Minibinder designs against a GOLD domain-containing protein from Micrurus corallinus

Target sequence: MAVQSLLLFDLSSTANSRWQFMSDRADIGFGVYLKTKVGSHQHAGEMTEVCHNQRYNAHLVPEDGSLTCPDAGIYVLRFDNTYSYLYAKKISYTVEVLLPDKKWEQKFQKLDEQNQRVENNHA

Starting binder: QIFRVRATTEIPSRNEHHDPPPVVDPEATDPGDRVRLEISDDGELYLVFEDEDGEVLLRALLVEEEQ

All structures and changes in binding described here are predictions, not measurements.

Design 1. The binder's F goes to Y at position 3 and A to Y at position 60. In the first strand, F3 pairs its backbone with target V97 and rests on target L99; in the fifth, A60 only grazes target L6 to F9. With these edits, the binder is predicted to bind much worse, and the start remains the incumbent. No reliable complex emerges. Tyrosine may be too bulky at 60, or its hydroxyl unwelcome at 3.

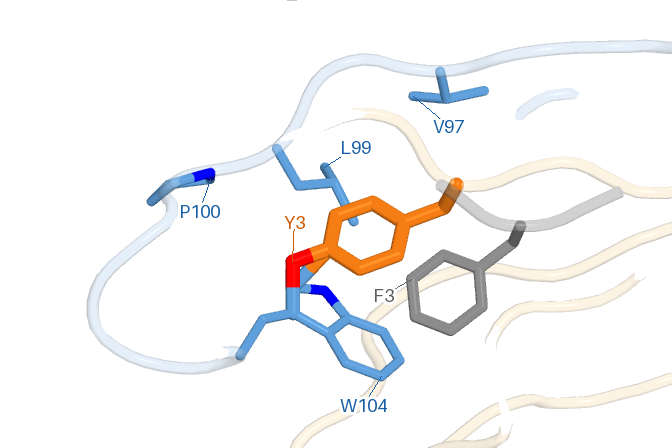
F to Y at position 3 beside target V97 and L99, with the old side chain gray, the new one orange and target residues blue. The close-ups each come from a single predicted structure, whose polar contacts are dashed; the text goes by what most predictions agree on, which may be fewer bonds.

Design 2. The edits are I to V at position 11 and L to M at position 57. I11 nestles among target A2, V3, Q4, F79, N81 and I91, while L57 touches target K102. Predicted binding worsens sharply, and no convincing pose is found. Valine may underfill the space around I11, though the methionine could also be responsible.

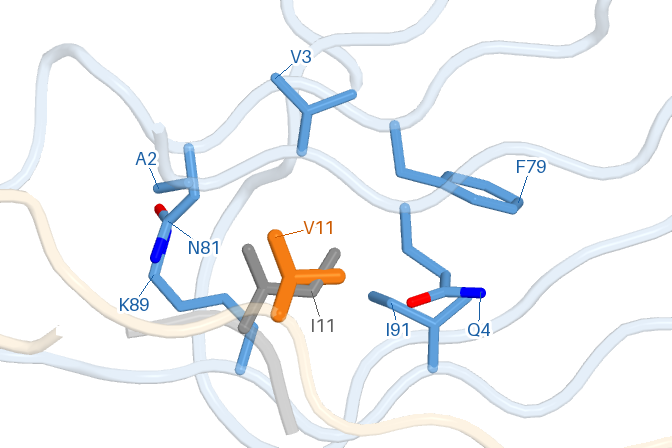
I to V at position 11 among target Q4, F79, N81 and I91.

Design 3. P goes to D at position 12 and P to Q at position 22. Loop residue P12 lies against target M1 and A2; P22 skims target Q4. Against the incumbent, this pair loses on predicted binding. D12 keeps a backbone hydrogen bond to target N81 but now leans on target V3, and Q22 makes no lasting contact. Binder T9 loses target Q4. Removing prolines may loosen the loop.

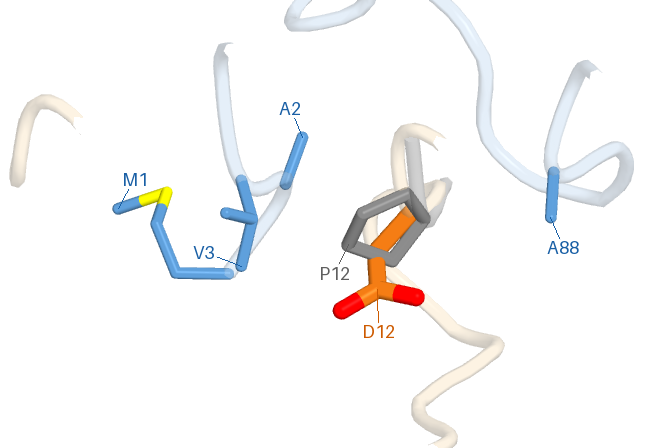
P to D at position 12 near target M1, A2 and V3.

Design 4. E goes to D at position 10 and A to M at position 60. E10 lies against target A88, and A60 faces target L6 to F9. The model suggests far lower affinity. Neither new side chain makes a firm contact, and binder L61, L62 and V63 lose contacts with target F9, L6 and S5. As with tyrosine, a large residue at 60 may disturb the fifth strand.

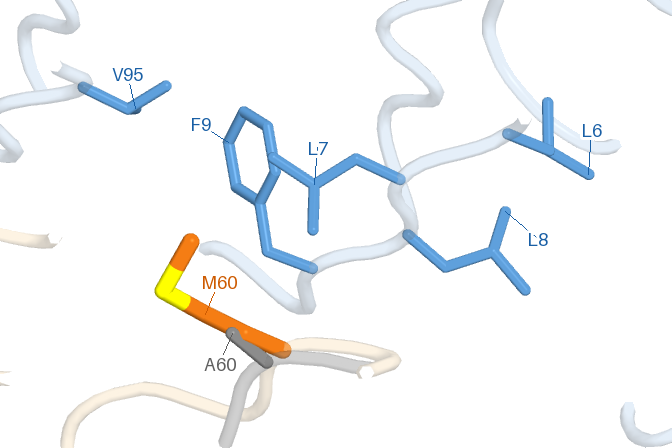
A to M at position 60 beside target L6 to F9 and V95.

Design 5. The edits are L to W at position 58 and E to Y at position 65. L58 rests on target V97, and E65 pairs its backbone with target V3. The prediction is much poorer binding. The pose shifts, both contacts vanish, and binder L61 gains a backbone bond to target L8. The aromatic rings may push the fifth strand out of register.

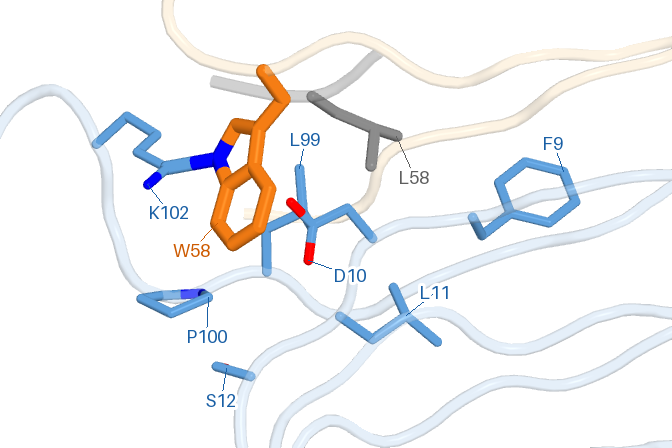
L to W at position 58 near target F9, D10 and L11.

Design 6. E goes to D at position 10, next to target A88, and L to I at position 57, next to target K102. With these edits, the binder is expected to bind much worse. D10 forms a salt bridge with target K90 and binder D51 another with target K107, but I57 makes only glancing contacts, and binder P12 and L61 lose target M1 and F9. The new charge pairs apparently cannot replace the lost packing.

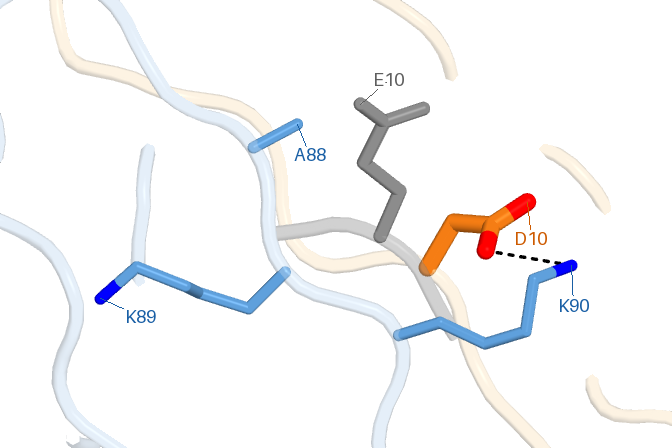
E to D at position 10 beside target A88, K89 and K90.

Design 7. R goes to Q at position 6 and R to W at position 14. R6 lies on target T94; R14 lies along target T82 and Y85 and hydrogen-bonds to the latter. Computed binding falls steeply. Q6 hardly reaches target T94, and W14 keeps the packing but bonds to the target T82 backbone instead of Y85. Binder Y46, R59 and L61 all lose target F9, a distant effect these local changes do not explain.

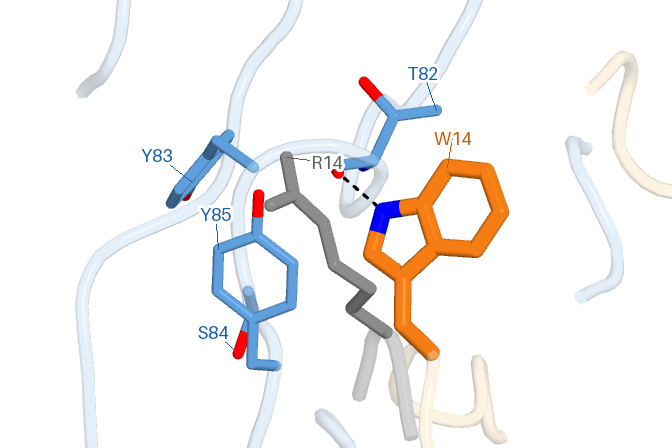
R to W at position 14 against target T82, S84 and Y85.

Design 8. The edits are L to T at position 57, which touches target K102, and E to S at position 66, which brushes target M1 and H43. The pair loses heavily to the incumbent on modelled binding. No dependable complex is predicted. Such modest contacts say little about why, although leucine may support the binder's own fold.

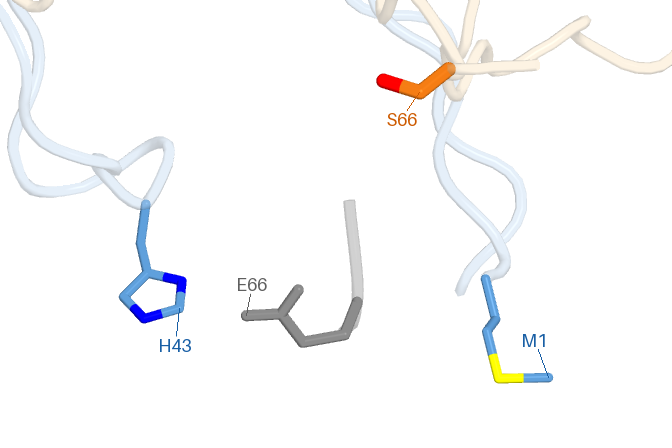
E to S at position 66 near target M1 and H43, with the variant laid onto the earlier pose.

Design 9. I goes to W at position 11, in the hollow by target F79 and I91, and P to S at position 22, near target Q4. The model suggests much lower affinity and cannot place the binder with confidence. Designs with smaller and larger residues at 11 both lose, hinting at a close fit for isoleucine, though neither edit is tested alone.

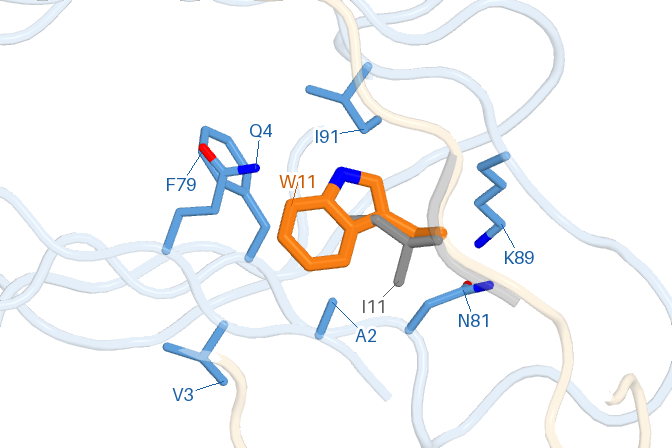
I to W at position 11 among target Q4, F79, N81 and I91.

Design 10. T goes to A at position 9 and E to Q at position 16. T9 touches and hydrogen-bonds to target Q4 and pairs its backbone with target I91; loop residue E16 skims target M1 and A88. Predicted binding is better, and this design becomes the incumbent. A9 keeps only the backbone pairing, and Q16 stays peripheral. Binder E64 and E66 now reach target M1, and E65 pairs with target A2. A smaller residue at 9 may let the target's N-terminus settle against the binder, but either edit could be responsible.

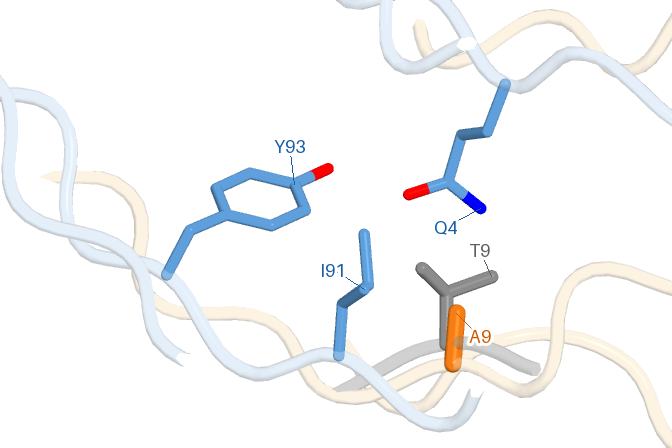
T to A at position 9 near target Q4, I91 and Y93.

Design 11. V goes to A at position 5 and R to K at position 14. V5 pairs its backbone with target V95, and R14 grips the target loop from T82 to Y85. The binder is predicted to bind much worse, with no trustworthy pose. Alanine favors strands less than valine does, and lysine keeps arginine's charge but offers fewer hydrogen bonds; either could matter.

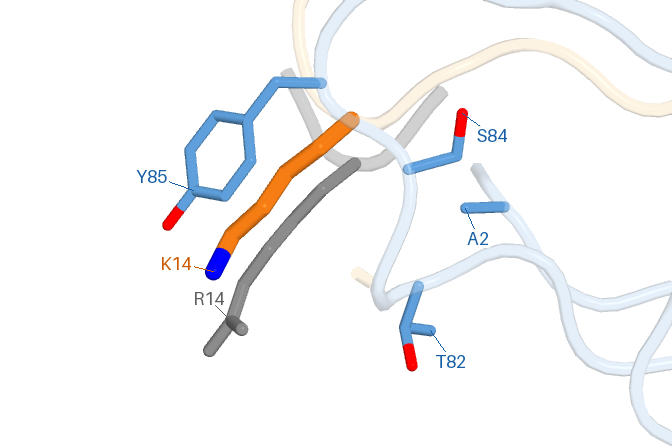
R to K at position 14 beside target T82, S84 and Y85.

Design 12. The edits are D to N at position 51 and L to I at position 57. Loop residue D51 has no persistent target contact, and L57 now only grazes target L99. Predicted binding worsens greatly, and no clear pose emerges. The interface contacts do not account for this.

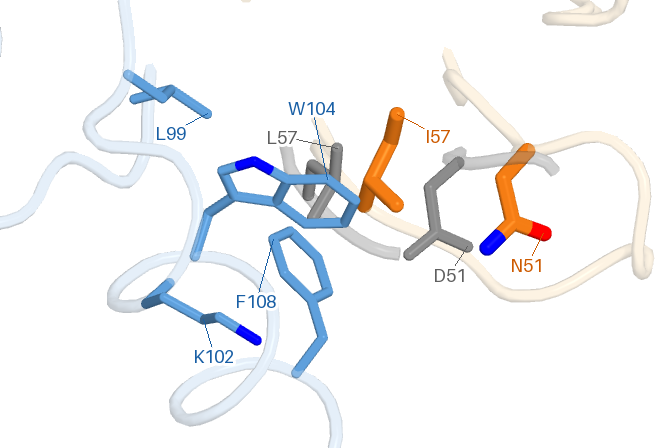
L to I at position 57 and D to N at position 51, with target L99, K102 and W104.

Design 13. L goes to G at position 57, near target L99, and E to D at position 64, which lies against target M1. Against the incumbent, the pair loses badly on computed binding. The complex is again uncertain. Methionine, isoleucine, threonine and glycine at 57 all appear in losing designs, so leucine may have a structural role.

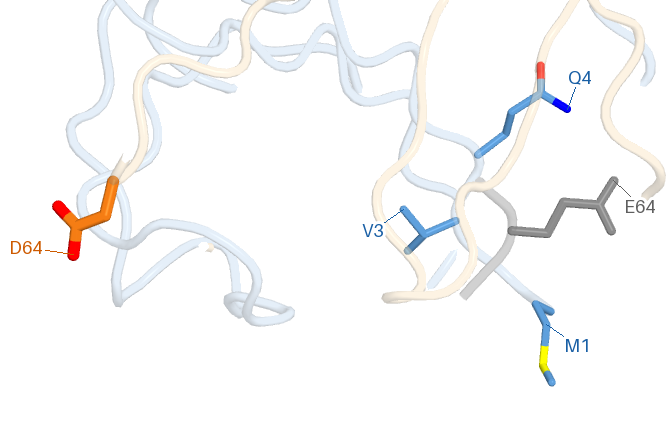
E to D at position 64 near target M1, V3 and Q4, with the variant laid onto the earlier pose.

Design 14. Q goes to F at position 1 and L to W at position 61. Q1 pairs its backbone with target L99; L61 pairs with target L7 and rests on target F9. The model suggests far lower affinity. F1 adds packing against target L99, but W61 switches its pairing to target L8, and binder P12 and E64 lose target M1. The large ring may force the strands to slip.

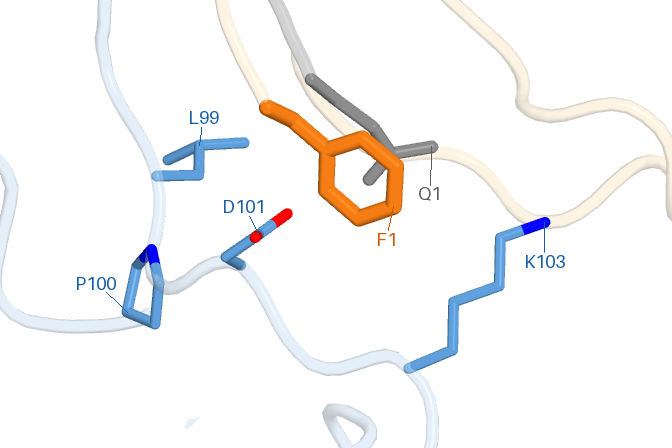
Q to F at position 1 near target L99, P100 and D101.

Design 15. The edits are Q to Y at position 1, opposite target L99, and V to N at position 63, which pairs with target S5 and touches target L7. The prediction is much poorer binding, without a credible pose. Asparagine is polar and a weak strand former, so it may suit 63 badly, though the tyrosine cannot be excluded.

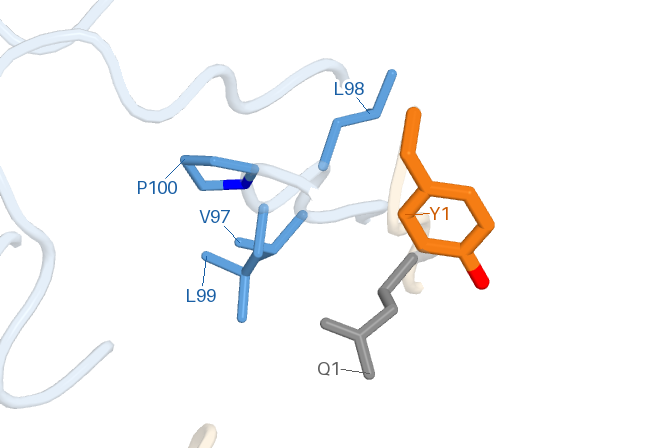
Q to Y at position 1 near target V97 to P100, with the variant laid onto the earlier pose.

Design 16. I goes to R at position 2 and A to V at position 7. I2 lies on target E96; A7 pairs with and touches target Y93. With these edits, the binder is predicted to bind better, and this design becomes the incumbent. R2 only brushes target E96, V7 keeps both interactions with target Y93, and binder L62 gains target Q4. Valine may steady the strand and fill more space, while arginine may suit the nearby acid; their contributions are not separated.

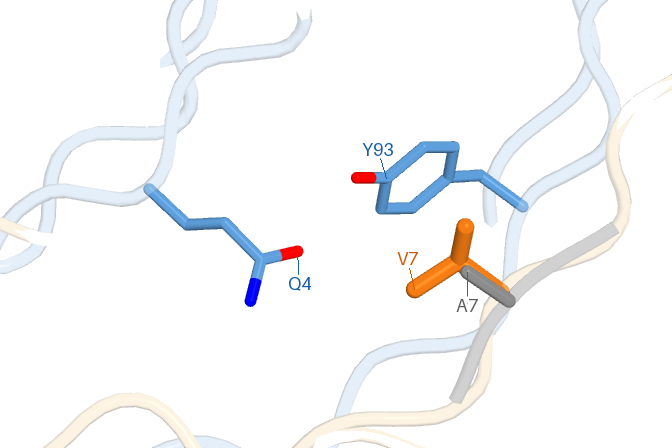
A to V at position 7 beside target Q4 and Y93.

Design 17. V goes to T at position 5, opposite target V95, and L to K at position 62, which lies against target Q4 and L6. Predicted binding drops sharply. T5 keeps the backbone pairing, but K62 moves to target L7, and binder F3 loses target L99. Polar side chains may fit poorly along these largely hydrophobic target strands.

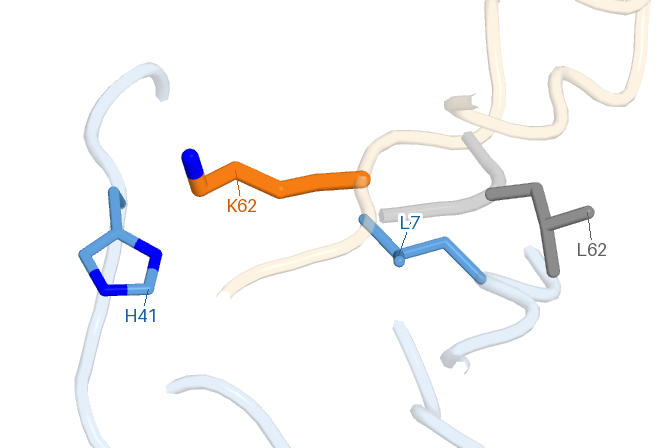
L to K at position 62 near target L7 and H41, with the old binder laid onto the new pose.

Design 18. The edits are V to H at position 5 and A to V at position 9, which pair through the backbone with target V95 and I91 respectively. The pair loses to the incumbent on predicted binding by a wide margin. H5 adds contacts with target F9 and V95, and V9 with target S5, but binder L62 loses target Q4. The extra bulk may crowd the interface.

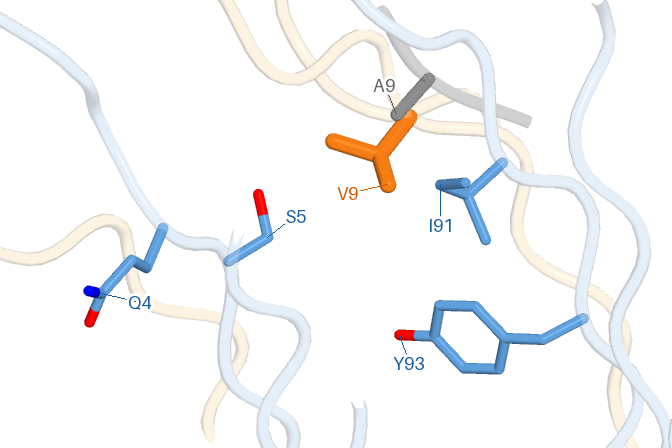
A to V at position 9 among target Q4, S5, I91 and Y93.

The best is design 16, which is confidently modelled and predicted to bind better than the start. It carries I to R at position 2, A to V at position 7, T to A at position 9 and E to Q at position 16.

Final binder: QRFRVRVTAEIPSRNQHHDPPPVVDPEATDPGDRVRLEISDDGELYLVFEDEDGEVLLRALLVEEEQ

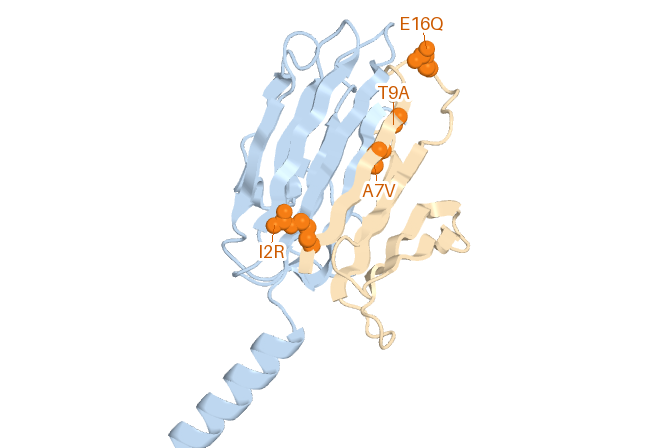
The final complex, with the target pale blue, the binder pale orange and side chains that differ from the start as orange spheres.

The predictions favor a binder that pairs with two target strands: positions 1 to 11 run along target L99 to K89, and 59 to 65 along target F9 to A2. Because every design combines edits, single-position preferences are inferences. The first strand appears to want hydrophobic side chains of fitted size: F3, V5, V7, a small A9, and I11 beside target F79 and I91. The fifth favors L57, a small A60 and aliphatic residues at 58 and 61 to 63. Binder P12, S13 and R14 hold the target loop from N81 to Y87, while R4, E52 and E55 form salt bridges with target E96, K103 and K102. The predictions argue against bulky rings at 11, 58, 60 and 61, polar residues at 5, 62 and 63, and any new contact that costs the strands their register.